Antibody mutations against the Giardia intestinalis Activator of Hsp90 ATPase

The surface this antibody covers on the Activator of Hsp90 ATPase from Giardia intestinalis spans several strands and the neighbouring helices and loops. It presents acidic and basic side chains alongside aromatic and aliphatic ones. Every structure and every effect on binding described here comes from computation, not experiment.

Target sequence: MASPSAHNINGWHWSEKDFTDWAIAEIKKRLTFQHMLSGTEAIDVSVTEAKGEAFKNVRKGKLRSSYDFKIKMNVTYKAADKEPLEGTAVLEPFCDTEPEDWEFIFKVTDPSRYNSDLVGEARKAITSAPFLERMKEWCKVYEEIVE

Starting heavy-chain and light-chain variable domains: VH: EVQLVESGGGLVQPGGSLRLSCAASGFSIIQYSMNWVRQAPGKGLEWVGEIRSNAVSFTTHYAESVKGRFTISRDDSKNSLYLQMNSLKTEDTAVYYCARAEERFRFSGVSLDGLDPWGQGTTVTVSS VL: DIVMTQTPLSLSVTPGQPASISCKSSQSLVIYRDRMRLNWVLQKPGQSPQRLIYEASKRASGVPDRFSGSGSGTDFTLKISRVEAEDVGVYYCMQTLKLPTFGQGTKLEIK

Predicted structure:
Amino acid sequence: MASPSAHNINGWHWSEKDFTDWAIAEIKKRLTFQHMLSGTEAIDVSVTEAKGEAFKNVRKGKLRSSYDFKIKMNVTYKAADKEPLEGTAVLEPFCDTEPEDWEFIFKVTDPSRYNSDLVGEARKAITSAPFLERMKEWCKVYEEIVE
Amino acid sequence: EVQLVESGGGLVQPGGSLRLSCAASGFSIIQYSMNWVRQAPGKGLEWVGEIRSNAVSFTTHYAESVKGRFTISRDDSKNSLYLQMNSLKTEDTAVYYCARAEERFRFSGVSLDGLDPWGQGTTVTVSS
Amino acid sequence: DIVMTQTPLSLSVTPGQPASISCKSSQSLVIYRDRMRLNWVLQKPGQSPQRLIYEASKRASGVPDRFSGSGSGTDFTLKISRVEAEDVGVYYCMQTLKLPTFGQGTKLEIK
Repeated sequence: MASPSAHNINGWHWSEKDFTDWAIAEIKKRLTFQHMLSGTEAIDVSVTEAKGEAFKNVRKGKLRSSYDFKIKMNVTYKAADKEPLEGTAVLEPFCDTEPEDWEFIFKVTDPSRYNSDLVGEARKAITSAPFLERMKEWCKVYEEIVE
Repeated sequence: EVQLVESGGGLVQPGGSLRLSCAASGFSIIQYSMNWVRQAPGKGLEWVGEIRSNAVSFTTHYAESVKGRFTISRDDSKNSLYLQMNSLKTEDTAVYYCARAEERFRFSGVSLDGLDPWGQGTTVTVSS
Repeated sequence: DIVMTQTPLSLSVTPGQPASISCKSSQSLVIYRDRMRLNWVLQKPGQSPQRLIYEASKRASGVPDRFSGSGSGTDFTLKISRVEAEDVGVYYCMQTLKLPTFGQGTKLEIK
């Protein structure tokens, strides 16, 4: 029940509106992507789980947007002429702080089946992937909701 | 079963050198920070140093007490961690443990979770 | 370096009674809200250390629920609701916010 006037309905200083369902849907949308790292190197990402909450409230006349999520993702790393490498990423926290506070763990599934340099390259590629930009875009859309 | 097994401890004179090994089994060290921790006789635990994964270019860090004398290396293809100890002092006498840490990636760097698992330890005695 | 201070350094407990160990850090270990780089490690007699608690309050796999961690900022507590004979050993707090450092250890004995 996201409403454009939730923060000022009836003139109350303290009001709160739950955006959790919207937030999860938007997270899933923005973190389902393919990213080309080079002409022969790419990653595919999809969300397997997003848990958390997102609320907007009015406190002392100011609209505040809060969120706190744990996001699990499947990741496939591809490089030319190499077996695709599978892994999982867990982004926790994704929350209303500075983006520098966001953390994730990326784990290659059954890493001993791959050459160790490939595992290192995949992990390095994932840490440089555009998760930050996509999450910043999510934040921008969320902030722009004033309804 | 996830295990870490240290070896290479022994008796050495002050000023001498010794190389410790740590073999991992039941998991691959490739995607972890690997750490050395020591325990002097009758004393508490002291972190010695770490070597990060290839994803962060095998960066190393050391406790001030060993910096410049100890060198940590790893061979991911052999699933092994090493500690080269030079210019040994009597205060380096300890049981040396290897331990694994999960790497957490931040957009400003990499941090560690706690240490798990730990190996059984190998004893280094530095005396004349 | 972040200094970790434990109290008491030794604790003797009647089986079935609770135990509490304090750990204080020289600076805040908070990363975000209730996430802190504070760990508890147990070293049983004749054994190597093993992880007990991570993120101040989360039990490692296989750790009984009679162990609980709490605290925030610079003040942390490990509690054992009912001490058993197998809980004997030395308990260390450890921070991993910066280069890891340990408390002095607390020896737990059965009366």

Residues are numbered sequentially along each chain, not by an antibody scheme. Each round makes one mutation in the current lead, the best design up to that point.

Should glutamine in place of heavy-chain Asn54 be considered a downgrade from the starting design? No, it is predicted to be a lateral move, and it is not kept. Both side chains rest against target Gly120 from CDR-H2, so lengthening the amide by one carbon appears to add nothing.

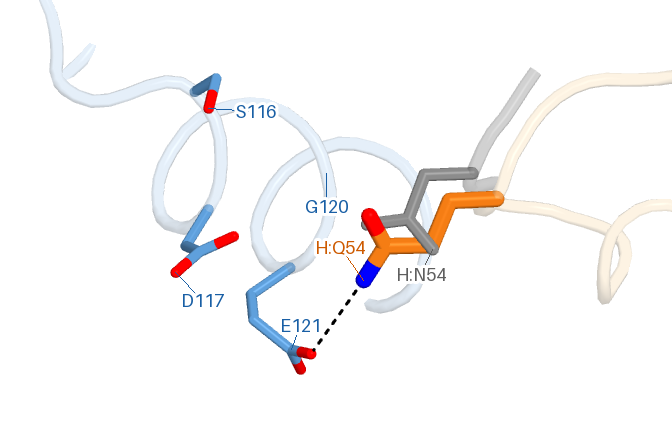
Glutamine (orange) in place of heavy-chain Asn54 (gray), with target Ser116, Asp117, Gly120 and Glu121 in blue. Each close-up shows one of several predicted models, with close polar atoms joined by dashes; the text counts only contacts that most of the models share.

What does isoleucine in place of heavy-chain Glu103 do to affinity? It sharply reduces predicted affinity, so the glutamate stays. This CDR-H3 residue forms a salt bridge with target Arg123, whereas the isoleucine cannot be placed reliably. A hydrocarbon cannot pair with arginine's positive charge, which probably accounts for the loss.

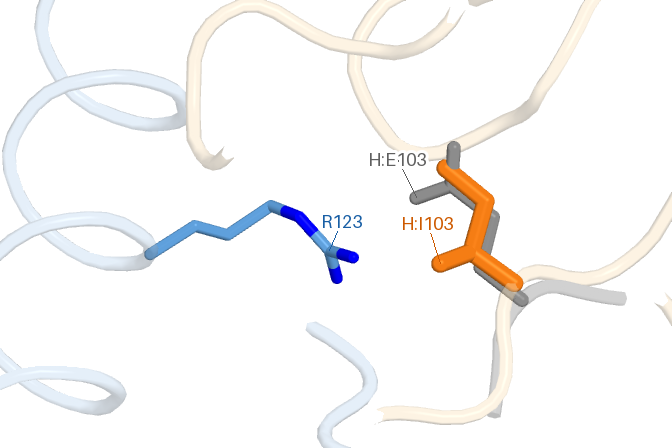
Isoleucine in place of heavy-chain Glu103, with target Arg123.

With leucine in place of heavy-chain Ile29, does binding go down? No, modelled binding goes up, and this variant becomes the current lead. Neither residue makes a lasting contact with the target from this CDR-H1 position. Elsewhere, heavy-chain Ser28, Ile30 and Phe107 gain contacts with target Pro111, Gly120 and Pro99 respectively, while heavy-chain Phe105 loses its contact with target Arg123. The benefit seems indirect, perhaps because the differently branched side chain adjusts how the loop sits.

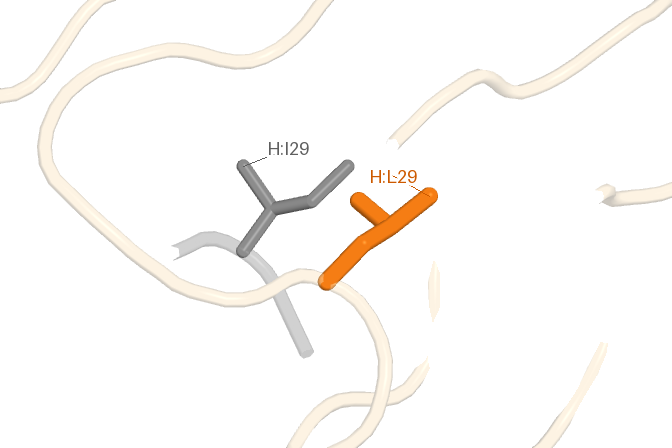
Leucine in place of heavy-chain Ile29, with no target residue near enough to be drawn.

Does arginine in place of heavy-chain Glu103 count as a gain-of-binding mutation? No, it is predicted to lose a great deal of binding and is dropped. The salt bridge to target Arg123 disappears, and the new side chain's position is uncertain. Reversing the charge plausibly turns attraction into repulsion.

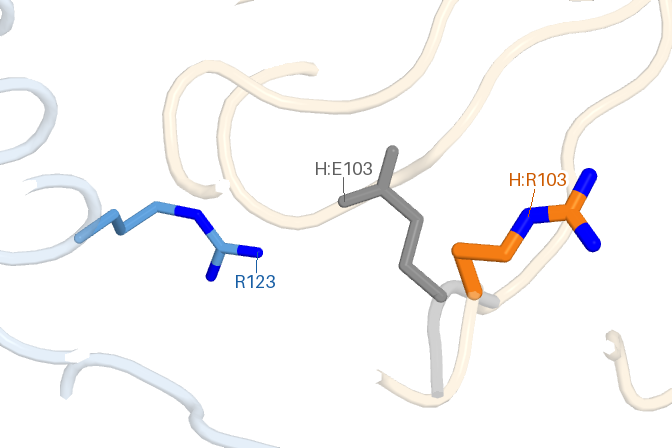
Arginine in place of heavy-chain Glu103, with target Arg123.

Is alanine in place of heavy-chain Ser53 a step down from the current lead? Yes, the predicted drop is large, and serine is retained. Either residue only grazes target Arg123, so direct contacts do not explain the result. Heavy-chain Ile30 loses its contact with target Gly120, and heavy-chain Phe107 loses those with target Pro99 and Lys136. The serine hydroxyl may help hold CDR-H2 in shape.

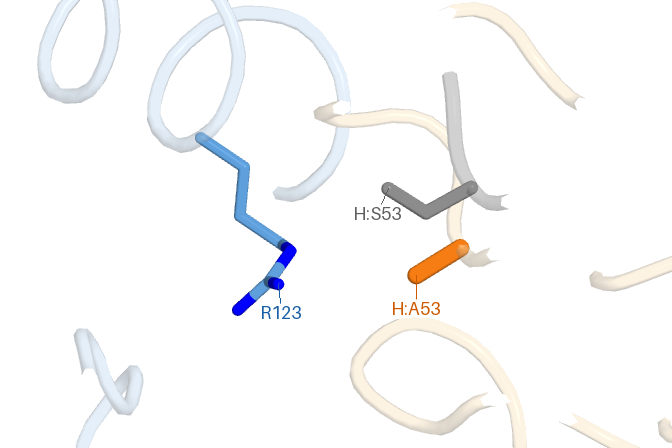
Alanine in place of heavy-chain Ser53, with target Arg123.

How does arginine in place of light-chain Tyr32 affect affinity? It lowers computed affinity, so the current lead stands. The CDR-L1 tyrosine hydrogen-bonds to target Asp68 and lies against target Pro93, Cys95 and Thr97. Arginine makes a salt bridge with that aspartate but gives up the packing, and neighbouring light-chain Arg33 loses its salt bridge to target Asp96. The new charge pair apparently does not repay those losses.

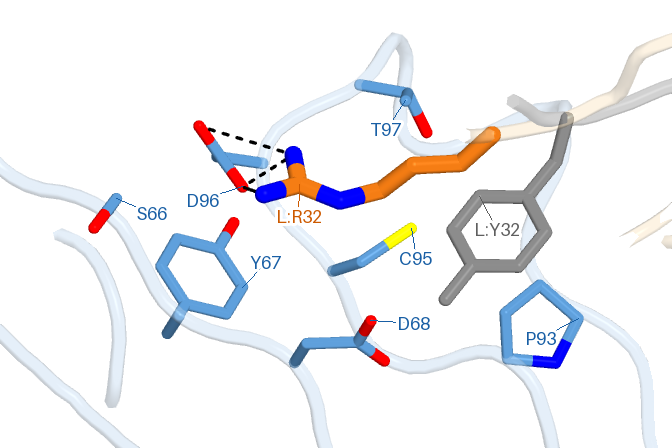
Arginine in place of light-chain Tyr32, with target residues including Asp68, Pro93, Cys95, Asp96 and Thr97.

If isoleucine in place of heavy-chain Glu103 is tried with heavy-chain Leu29 now present, does binding fall? Yes, predicted binding falls steeply, and the mutation is again discarded. Isoleucine merely brushes target Phe104 and Ile105, which seems a poor exchange for the salt bridge to target Arg123.

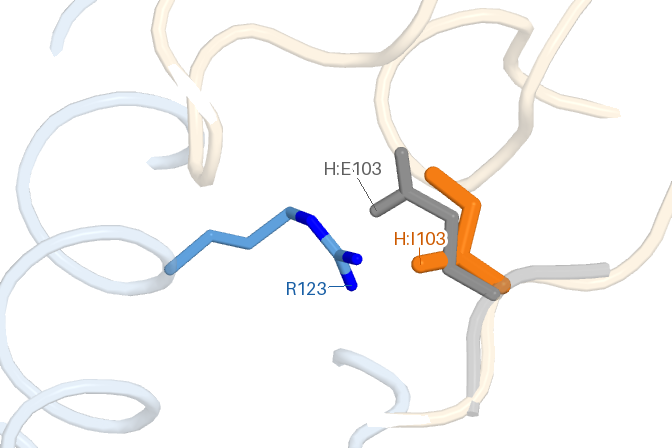
Isoleucine in place of heavy-chain Glu103, shown with target Arg123.

Should asparagine in place of heavy-chain Phe105 be considered a gain in binding? No, the computed loss is large, and it is not adopted. The backbone hydrogen bond and packing with target Phe104 survive, but contact with target Thr127 goes. Heavy-chain Arg106 also loses its hydrogen bond to the backbone of target Glu100, while heavy-chain Ile30 and Phe107 part from target Gly120 and Pro99 respectively. A small polar amide probably covers this partly hydrophobic patch poorly.

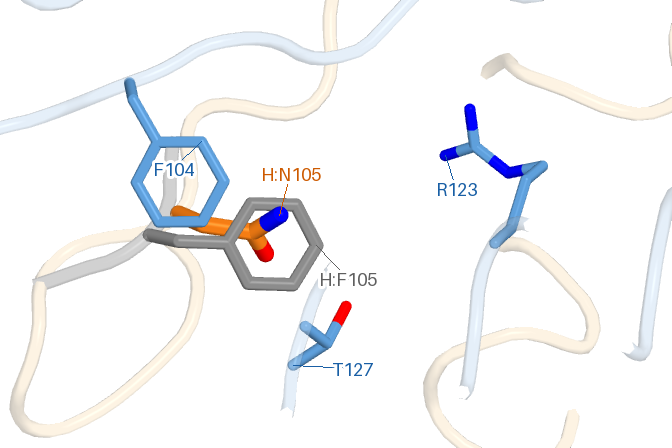
Asparagine in place of heavy-chain Phe105, with target Phe104, Arg123 and Thr127.

Is leucine in place of heavy-chain Phe105 a downgrade? No, it is a predicted upgrade and becomes the current lead. Leucine keeps the backbone hydrogen bond to target Phe104, while its packing shifts from target Phe104 and Thr127 to target Arg123 and Ile126. A branched hydrophobic side chain may fit well against these helix residues. Farther off, heavy-chain Gln31 gains contact with target Pro111, and heavy-chain Asn54 gains hydrogen bonds to the backbone and side chain of target Ser116. These gains appear to outweigh the contacts lost by heavy-chain Ile30 with target Gly120 and by heavy-chain Phe107 with target Pro99 and Glu100.

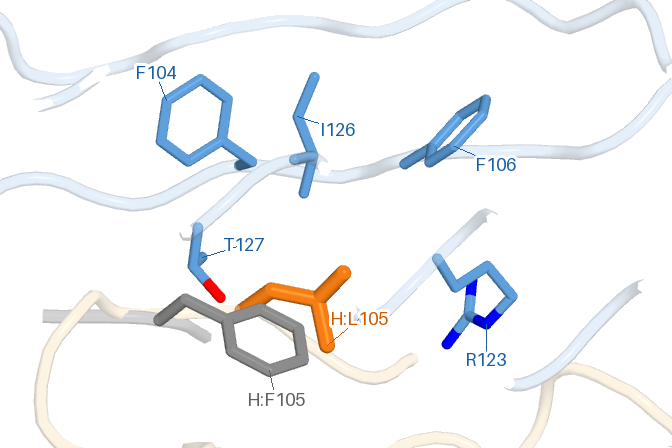
Leucine in place of heavy-chain Phe105, with target Phe104, Phe106, Arg123, Ile126 and Thr127.

What happens to affinity with serine in place of light-chain Tyr32? It is expected to drop greatly, so tyrosine remains. In the current lead the tyrosine touches only target Cys95, while serine touches target Pro93 as well, so local contacts do not explain the drop. The cost may lie elsewhere: heavy-chain Gln31 loses its backbone hydrogen bond to target Arg123, and heavy-chain Asn54 loses its bonds to target Ser116. New packing of heavy-chain Ser108 against target Glu100 and a salt bridge from light-chain Arg33 to target Glu53 evidently fail to compensate.

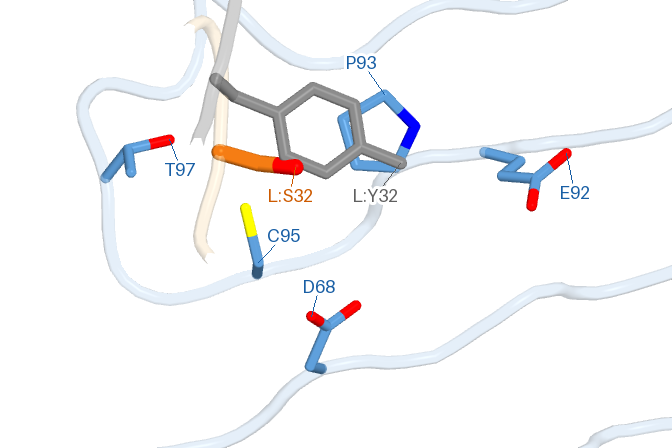
Serine in place of light-chain Tyr32, with target Asp68, Glu92, Pro93, Cys95 and Thr97.

With threonine in place of heavy-chain Ser111, does binding weaken? No, modelled binding holds about steady, and the current lead is unchanged. Both residues offer a hydroxyl that hydrogen-bonds to target Glu103, and the extra methyl group seems to be tolerated.

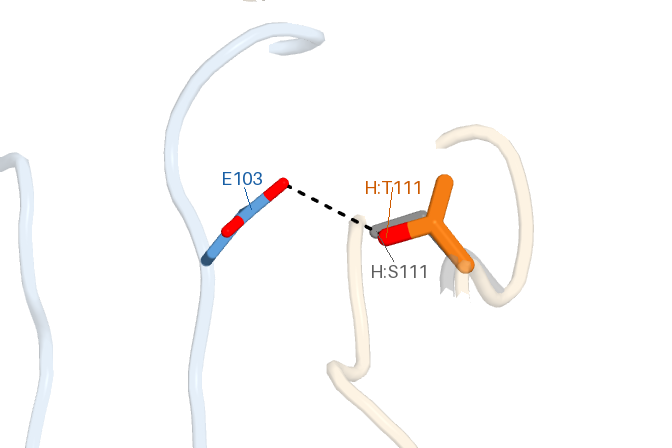
Threonine in place of heavy-chain Ser111, with target Glu103.

Is glutamine in place of heavy-chain Tyr32 a gain-of-binding mutation? No, predicted binding is far weaker, and it is set aside. This CDR-H1 tyrosine both lies against target Lys107 and hydrogen-bonds to it, whereas the model finds no dependable placement for glutamine. An amide can form hydrogen bonds, but probably cannot replace the broad ring surface against the lysine.

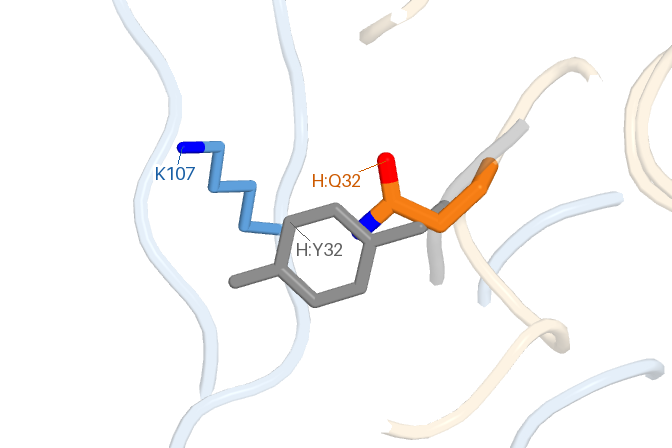
Glutamine in place of heavy-chain Tyr32, with target Lys107.

Does tyrosine in place of heavy-chain Leu105 amount to a downgrade? No, the two are predicted to be roughly level, and leucine stays. Tyrosine retains the backbone bond to target Phe104, trades packing against target Arg123 and Ile126 for target Phe104 and Thr127, and hydrogen-bonds to that arginine. Heavy-chain Gln31 adds a hydrogen bond to the same arginine, and heavy-chain Ala55 reaches target Thr127. Heavy-chain Asn54 exchanges its bonds to target Ser116 and Asp117 for one to the backbone of target Gly120. Gains and losses seem to cancel.

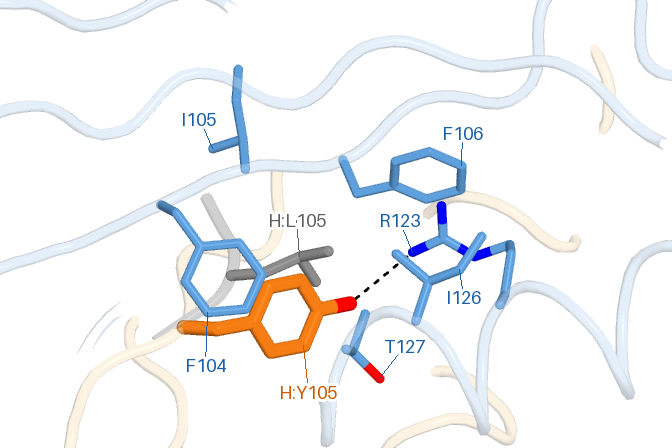
Tyrosine in place of heavy-chain Leu105, with target residues including Phe104, Arg123, Ile126 and Thr127.

What does tryptophan in place of heavy-chain Phe107 do to affinity? It cuts computed affinity severely and is not carried forward. Phenylalanine sits among target Phe104, Thr127, Leu132 and Met135, while tryptophan meets target Leu91, Trp102, Phe104, Phe131 and Leu132. Heavy-chain Leu105 and Ser108 gain contacts with target Phe104 and Glu100 respectively. However, heavy-chain Gln31 loses its backbone bond to target Arg123, and heavy-chain Asn54 loses its bonds to target Ser116. The larger ring may win local packing at the price of shifting the other loops.

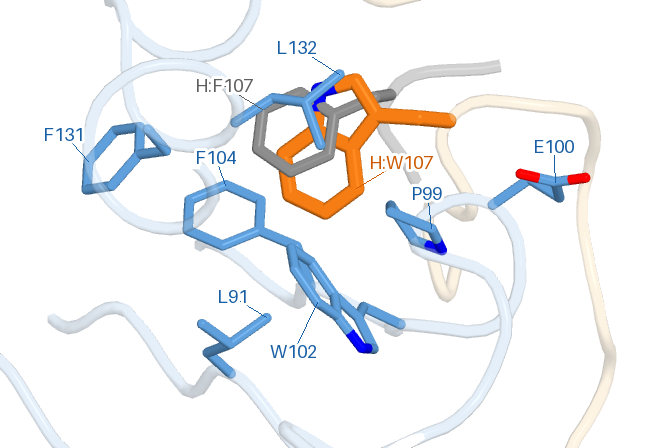
Tryptophan in place of heavy-chain Phe107, with target residues including Leu91, Trp102, Phe104, Phe131 and Leu132.

The best design overall carries leucine in place of heavy-chain Ile29 and leucine in place of heavy-chain Phe105. It is predicted to bind far better than the start, and its interface is modelled with confidence.

Final sequences: VH: EVQLVESGGGLVQPGGSLRLSCAASGFSLIQYSMNWVRQAPGKGLEWVGEIRSNAVSFTTHYAESVKGRFTISRDDSKNSLYLQMNSLKTEDTAVYYCARAEERLRFSGVSLDGLDPWGQGTTVTVSS VL: DIVMTQTPLSLSVTPGQPASISCKSSQSLVIYRDRMRLNWVLQKPGQSPQRLIYEASKRASGVPDRFSGSGSGTDFTLKISRVEAEDVGVYYCMQTLKLPTFGQGTKLEIK

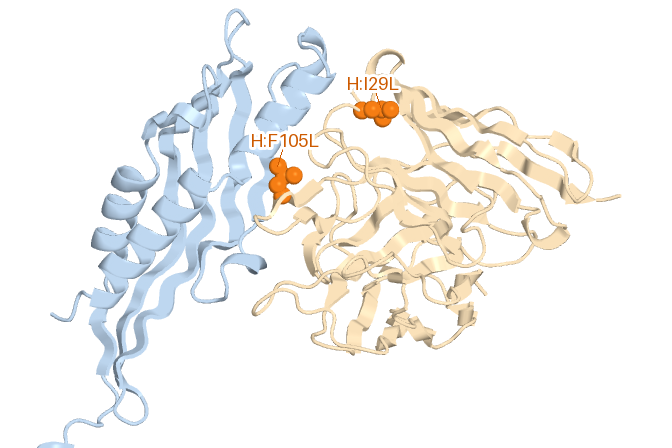
The whole final complex, with the target in pale blue, the antibody in pale orange and the side chains that differ from the start as orange spheres.

Against this target, the predictions favor a hydrophobic centre in CDR-H3 surrounded by matched charges. Heavy-chain position 105 bonds backbone to backbone with target Phe104 and prefers a sizeable, mostly nonpolar side chain, with leucine and tyrosine about equal. Heavy-chain position 107 prefers phenylalanine to tryptophan, and heavy-chain Glu103 supplies the negative charge for target Arg123. Though untested by mutation, heavy-chain Glu102 pairs with target Lys107, and heavy-chain Arg104 and Arg106 join light-chain Arg33, Arg35 and Arg37 in meeting the target's acidic residues.

Around that centre, the predictions favor tyrosine at position 32 of both antibody chains, leucine at heavy-chain position 29 and serine at heavy-chain position 53, and they accept serine or threonine at heavy-chain position 111. They argue against removing or reversing the charge opposite target Arg123, putting a small polar residue or an oversized ring in the hydrophobic centre, and assuming that a residue with little target contact is free to change.